The target is a GGDEF domain-containing protein from Aeromonas. The site is a mostly helical surface, bordered by loops, that mixes nonpolar and charged side chains.

Target sequence: MAQLKEQSSRDALTGVFHRGAIMEFLKNTIEKDTRKKQPTTVILADIDHFKHVNDTYGHVAGDTALKEVSKSLTNHLRSHDCVGRYGGEEFLIILGETNATDALLIIERIRQAISDLKFERNEGNFSVTMSFGIACSDNTSHIKTEETLLLEADSALYHAKNEGRNRVCIA

Starting minibinder, 65 residues: MTKEEYKEKAEALKEALEADKNYLELIRQFLELRLEFSEVADDEDDPVFYEAAKNFMEVYKKKQQ

This is the structural model for those sequences.
Amino acid sequence: MAQLKEQSSRDALTGVFHRGAIMEFLKNTIEKDTRKKQPTTVILADIDHFKHVNDTYGHVAGDTALKEVSKSLTNHLRSHDCVGRYGGEEFLIILGETNATDALLIIERIRQAISDLKFERNEGNFSVTMSFGIACSDNTSHIKTEETLLLEADSALYHAKNEGRNRVCIA
Amino acid sequence: MTKEEYKEKAEALKEALEADKNYLELIRQFLELRLEFSEVADDEDDPVFYEAAKNFMEVYKKKQQ
């Protein structure tokens, strides 16, 4: 039962949580952090120009990029933080009990690490960058739910893309 | 989904948000719509992504006042 539940919660390609599982984790984390009067920070992240990687180097190269990005995300997070595949080349990162300032430090370290990845192939080497949108539950009189935090993070992500990509924007 | 279909649906959700109090479900629908289109869009840099997100967020923020 536990093993089957784990398989149903993970993305087959990357091993991180799939979208449904990471969304449930987000809901539970917001509930817990609210009771503890602690901030929850959510981050939407997207691999820059991922279609170009697939078109130029093929889907195997794209899959490799997804796997390596996922590994890098996981390796730079604390054991109680969580990451899941939110879309095809998009990831949702959840930092419990973490304010926007601390989240920015963590995510900037990740952004740099991703940009430093080297994908060496017989057909040509490439690298990727990522753009990030951060939303934090602190500092507002508004009710913060998974929906509203995700909307704020989504808006910040698209600001990051509009500003030139390979960067972090805070809602 | 085509770019035109995305644009029409995003505008419809924004208008529904403007007229309706059940905004959490409308936010969820907008986020899912954006994900669907992003998987098939030819141009990752299409300004429709930024414009739709900005316009939806503006209405959301007004409802929070």

All structures and binding effects here are computed rather than measured, and they may be mistaken.

The binder's second and third helices lie against the target helix carrying E147, L151, D154 and Y158, and also reach target R19, H49 and R165. Each trial edits the baseline, meaning the best design so far.

Q: Is binding gained or reduced with I27L, L31K and E32F?

A: Greatly reduced, the prediction says. On the baseline's second helix, I27 and L31 meet target L151, and E32 forms a salt bridge with target R19. The variant has no reliable placement. Putting a charged lysine beside target L150 and L151 is a plausible cause, but the edits cannot be separated.

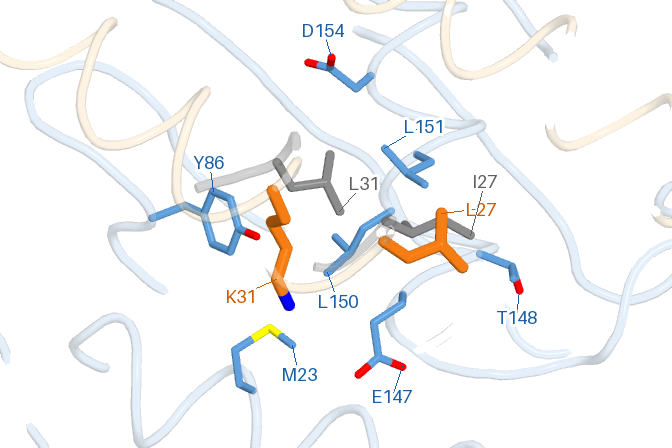
L31K and I27L near target E147, L150 and L151, with old side chains gray, new ones orange and target residues blue. The close-ups each come from a single predicted structure, whose polar contacts are dashed; a bond that most other predictions lack is treated as absent in the text.

Q: Where does the L31V, E32Y, R34Q variant land relative to the baseline?

A: Far below it in predicted binding. The shorter V31 no longer reaches target D154, and Y32 loses the bridge to target R19. Binder R34 bridges target E90 and D154 and hydrogen-bonds to target Y158, whereas Q34 engages only D154. Binder R28 also loses its bridge to target E147, so the cost may be widely shared.

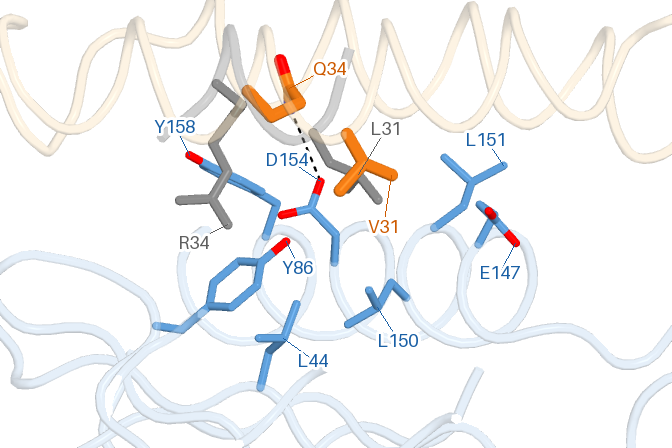
L31V and R34Q near target L150, L151 and D154.

Q: Is the E32K, R34N, L35W variant a stronger binder than the baseline?

A: No, it is predicted to be much weaker. K32 loses target R19, whose charge it now shares, and N34 only grazes target D154. W35 stays against target R19 and hydrogen-bonds to the target Y86 backbone, but binder L31 slips off target L151 and D154.

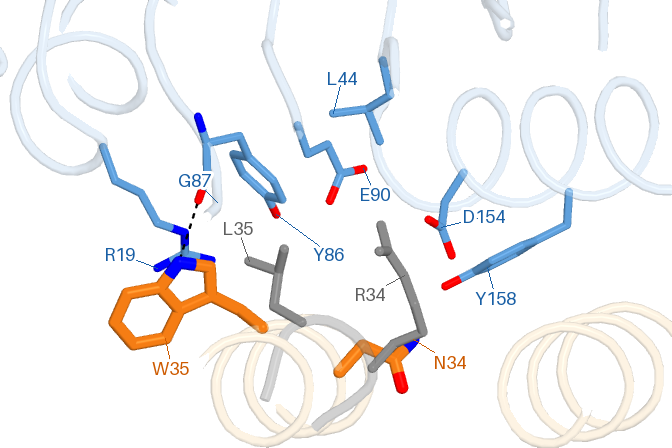
L35W and R34N near target R19, Y86 and D154.

Q: Suppose R34K is introduced into the binder. What happens to its binding?

A: It is expected to weaken. Lysine keeps the salt bridge to target D154 but loses target E90 and Y158, and binder E32 parts from target R19. Positive charge alone apparently does not reproduce what arginine's broad, branched tip does here.

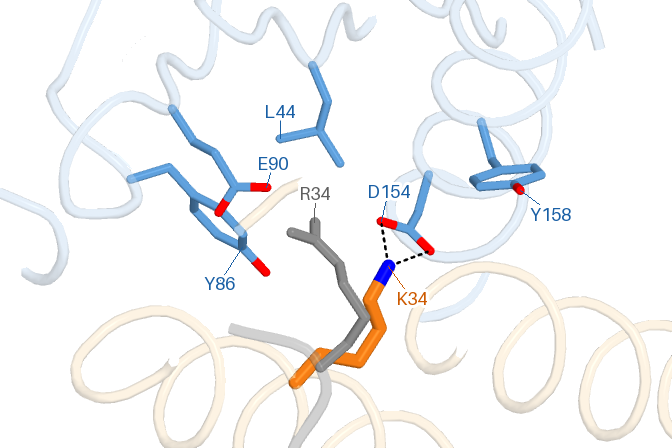
R34K near target E90, D154 and Y158.

Q: What is the predicted effect of L31V and R34L on binding?

A: Negative, and strongly so. No dependable bound arrangement emerges. Valine shortens the side chain facing the target leucines, and L34 cannot hydrogen-bond to target D154; either could contribute.

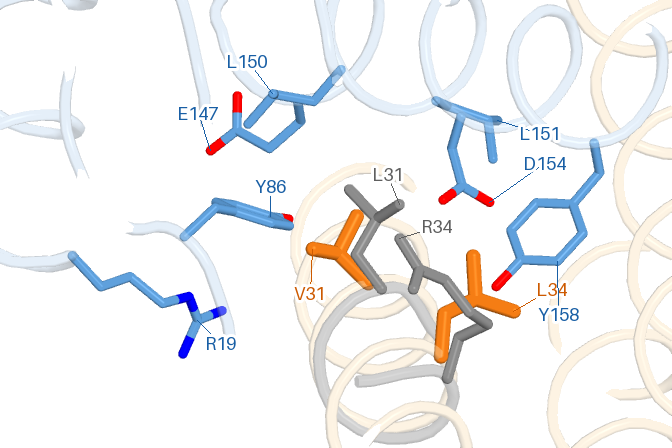
L31V and R34L, laid onto the baseline's pose, near target L151 and D154.

Q: Do E44Q, D45V and M57I reduce binding to the target?

A: Yes, predicted binding falls sharply. On the baseline's third helix, E44 hydrogen-bonds to the backbone of target H49 and F50, D45 pairs with target R165, and M57 rests on target L151, E152 and S155. Valine cannot keep that charge pair, but the variant's placement is too uncertain to assign blame.

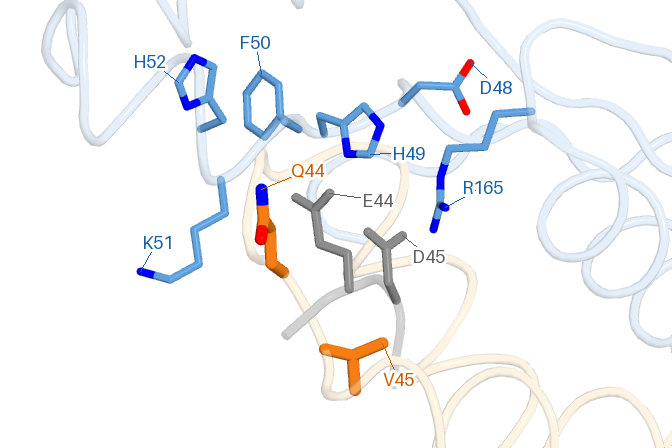
E44Q and D45V, laid onto the baseline's pose, near target H49 and R165.

Q: Is binding gained or reduced with F49M?

A: Gained, by prediction, and F49M joins the baseline. Like phenylalanine, the more flexible methionine lies against target Y158. Nearby, binder D42 now meets target K51 and binder D43 hydrogen-bonds to target H49, while binder E44 gives up its backbone bonds and its like-charge approach to target E89. This rearrangement may explain the gain.

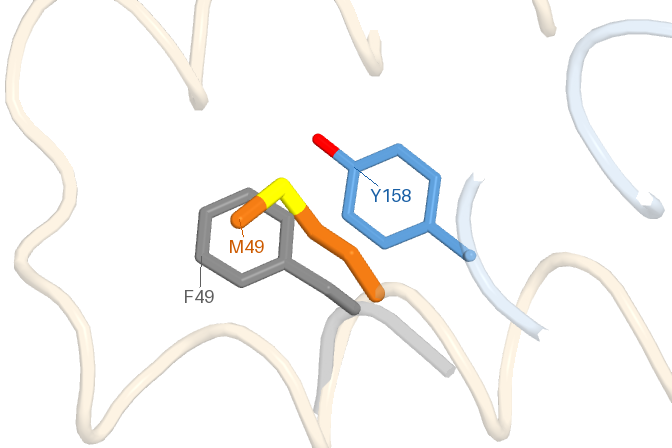
F49M beside target Y158.

Q: Where does the Y23E, D46A variant land relative to the baseline?

A: Above it in computed binding, so both edits carry forward. Y23 only brushes target T148, and E23 has no lasting contact. Binder D46 forms salt bridges with target K161 and R165, while A46 just skims target Y158 and R165. The contacts do not explain the improvement.

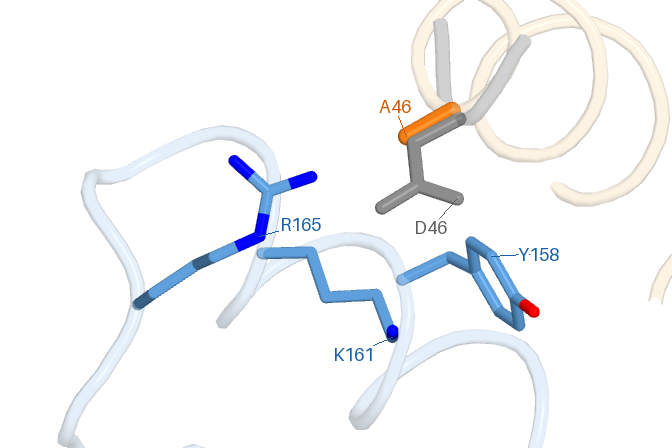
D46A near target Y158, K161 and R165.

Q: Is the L31F, R34M variant a stronger binder than the baseline?

A: No, far weaker as modelled, with no trustworthy placement. Phenylalanine may be too bulky for the spot L31 fills against target L150 and D154, and methionine lacks arginine's hydrogen-bond donors for D154.

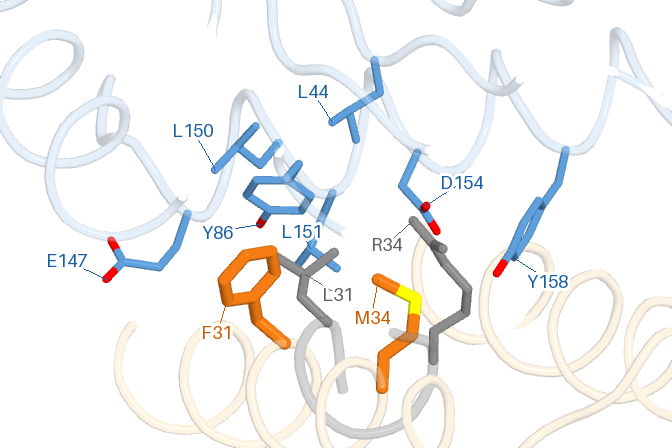
L31F and R34M near target L150, D154 and Y158.

Q: Suppose F30Y is introduced. What happens to binding?

A: Little change is predicted, and the baseline keeps F30. Either ring sits against target L151, so the added hydroxyl seems to be tolerated without contributing.

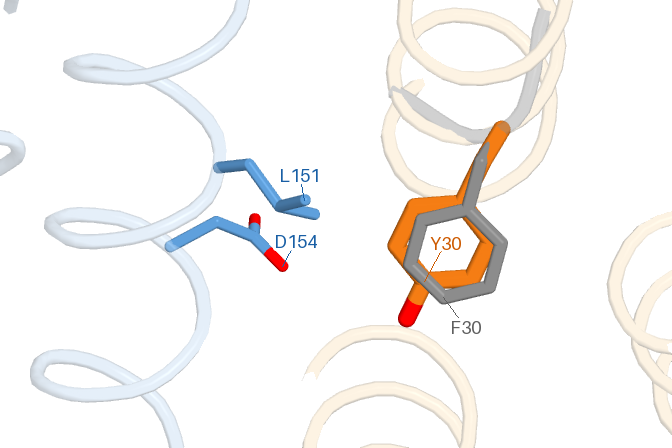
F30Y near target L151 and D154.

Q: What is the predicted effect of D20G, K21E and R34Q?

A: Positive, and all three enter the baseline. Binder loop positions 20 and 21 make no stable target contact before or after. Q34 gives up arginine's links to target E90 and Y158 but hydrogen-bonds to target D154. Binder D43, P47 and M57 gain contact with target R165, N162 and S155, respectively. Arginine is thus dispensable in this setting, though the gain could come from the loop edits.

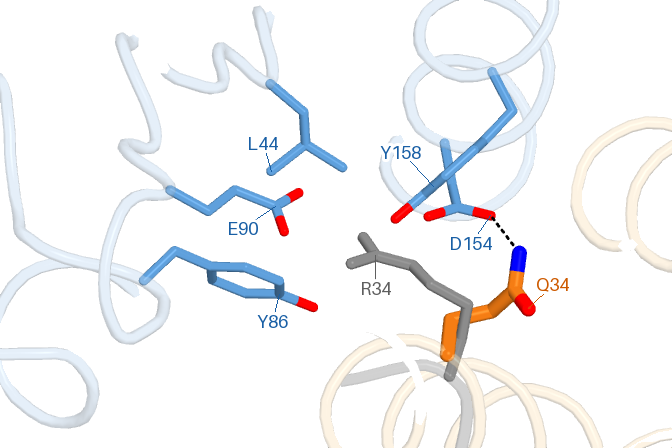
R34Q near target E90, D154 and Y158.

Q: Do P47L and M49A reduce binding to the target?

A: Yes, a large drop is predicted. Position 47 still touches target N162 and position 49 still touches target Y158, though binder M57 leaves target S155. Alanine may cover too little of the tyrosine ring, or losing proline's rigidity may alter the helix.

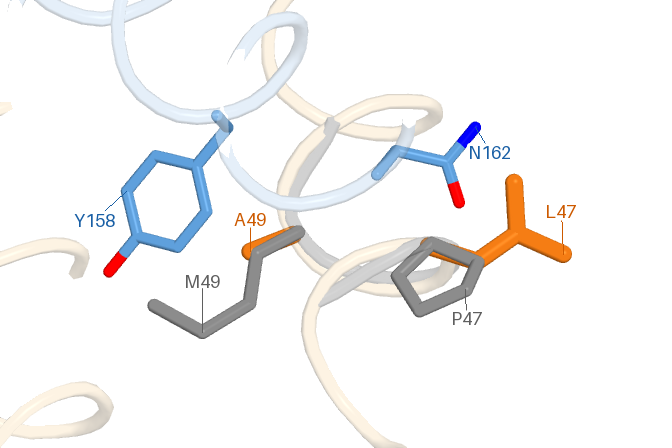
M49A and P47L near target Y158 and N162.

Q: Is binding gained or reduced with Q34A and Y50Q?

A: Much reduced, as computed. A34 loses the hydrogen bond to target D154. The Y50 ring lies against target Y158, H159 and N162, and Q50 adds hydrogen bonds to H159 and N162 but offers less surface. Either edit could be responsible.

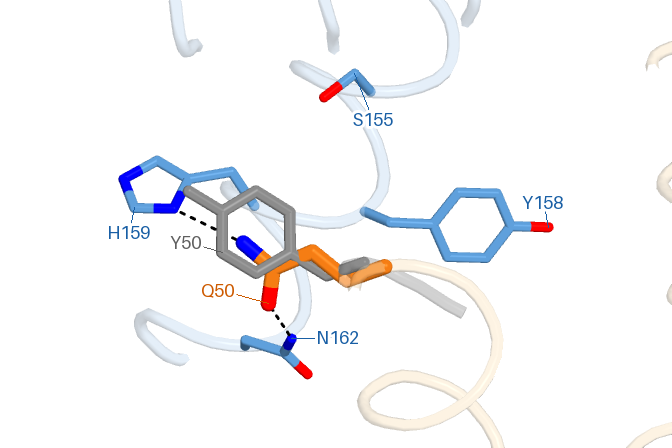
Y50Q near target Y158, H159 and N162.

Q: Where does the I27N, R28K, S38N variant land relative to the baseline?

A: Far below it, by prediction. Polar N27 hardly reaches target E147 and L151, where isoleucine nestles, and K28 loses the salt bridge to E147. N38, replacing a serine with only glancing contacts, hydrogen-bonds to target D46 and Y158, apparently without making up the loss.

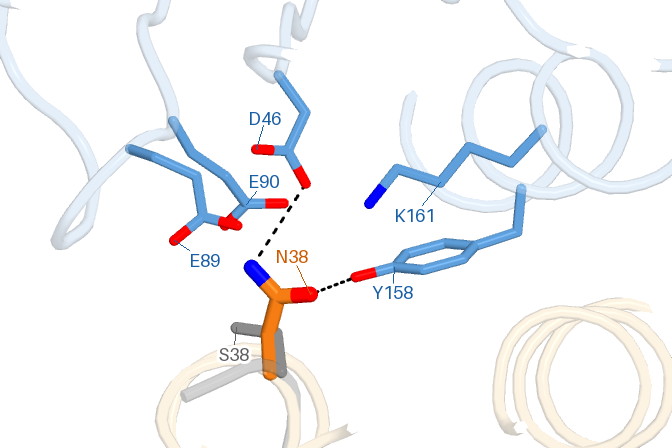
S38N near target D46, E90 and Y158.

Q: Is the L35G, S38D, A53M variant a stronger binder than the baseline?

A: No, it is predicted to be weaker. Glycine removes the contact with target R19 and Y86, and D38 brings negative charge close to target D46, E89 and E90. Binder E32 and Q34 also lose their polar bonds. M53 spreads beyond target S155 onto target L151, D154 and Y158, but any benefit seems outweighed.

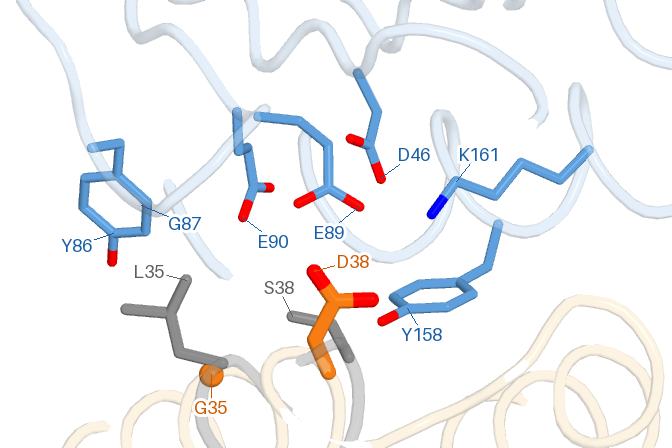
S38D and L35G near target D46, Y86, E89 and E90.

Q: Suppose I27V, E39M and Y50T are introduced. What happens to binding?

A: The expectation is that it weakens. V27 keeps target E147 and L151, and position 39 still only brushes target G88. T50 hydrogen-bonds to the target Y158 backbone but loses target H159, and binder P47 leaves target N162. The missing ring is a reasonable but unproven suspect.

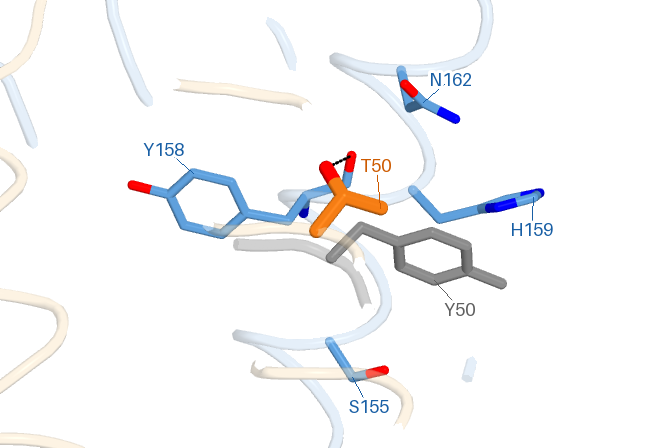
Y50T near target Y158, H159 and N162.

Q: What is the predicted effect of Y50Q alone?

A: Negative, by a wide margin. Glutamine still touches target Y158, H159 and N162 and even adds hydrogen bonds to H159 and N162. This suggests that tyrosine's broad aromatic surface is worth more here than extra polar bonds, and that Y50Q could account for the earlier drop alongside Q34A.

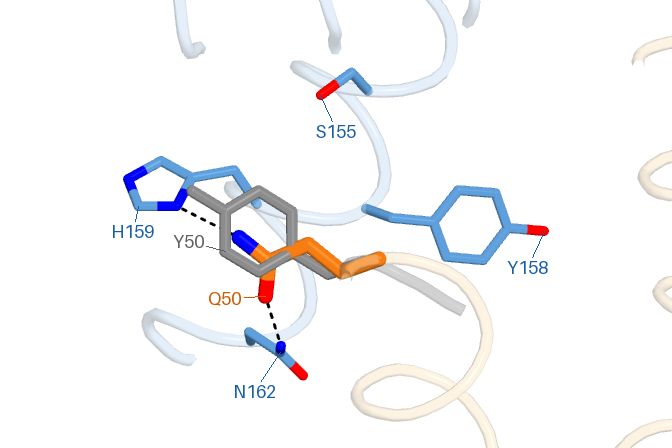
Y50Q near target S155, Y158, H159 and N162.

Q: Do F30E, D43E and M49A reduce binding to the target?

A: Yes, modelled binding drops steeply, and the binder cannot be placed with confidence. F30E puts a charge where a ring meets target L151, D43E lengthens a side chain fitted against target H49 and R165, and M49A shrinks the cover over target Y158. Any of these may matter.

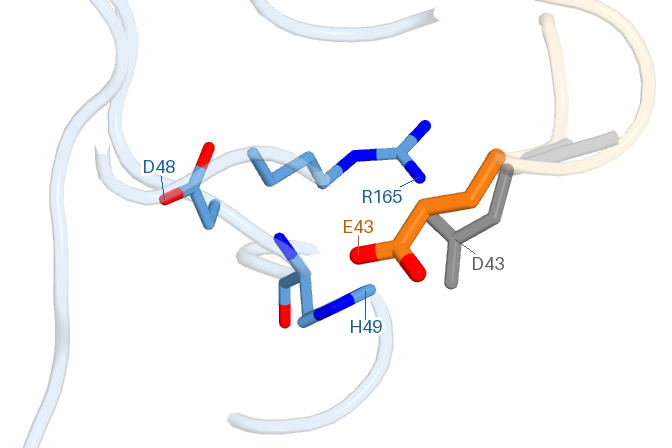
D43E, laid onto the baseline's pose, near target H49 and R165.

The best design carries D20G, K21E, Y23E, R34Q, D46A and F49M. It is predicted to bind far better than the start, with a confidently modelled interface.

Final sequence: MTKEEYKEKAEALKEALEAGENELELIRQFLELQLEFSEVADDEDAPVMYEAAKNFMEVYKKKQQ

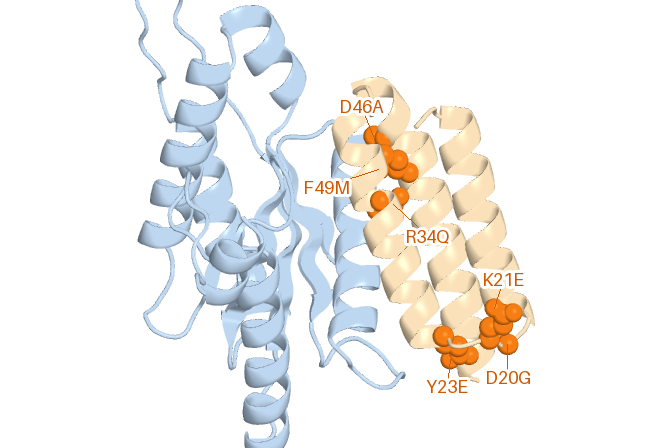
The final complex, with the target pale blue, the binder pale orange and side chains that differ from the start as orange spheres.

The predictions favor nonpolar cover around target L150 and L151, supplied by binder I27, F30, L31, F56 and M57, with tyrosine tolerated at 30 and L35 reaching target Y86. At target Y158 they favor methionine at binder position 49 and tyrosine at 50, each supported by a single edit. Position 34 appears to need a polar partner for target D154: arginine does better than lysine, and glutamine serves in the final design. Around this core, binder R28 pairs with target E147, binder E32 with target R19, and binder D43 with target H49 and R165.

The predictions disfavor trading the Y50 ring for a smaller polar side chain. Less certainly, because the edits come in groups, they also disfavor charged or polar residues facing the target leucines, resizing binder L31, nonpolar residues at 34, very small side chains at 35 or 49, and an acid at 38 beside the target's acidic patch.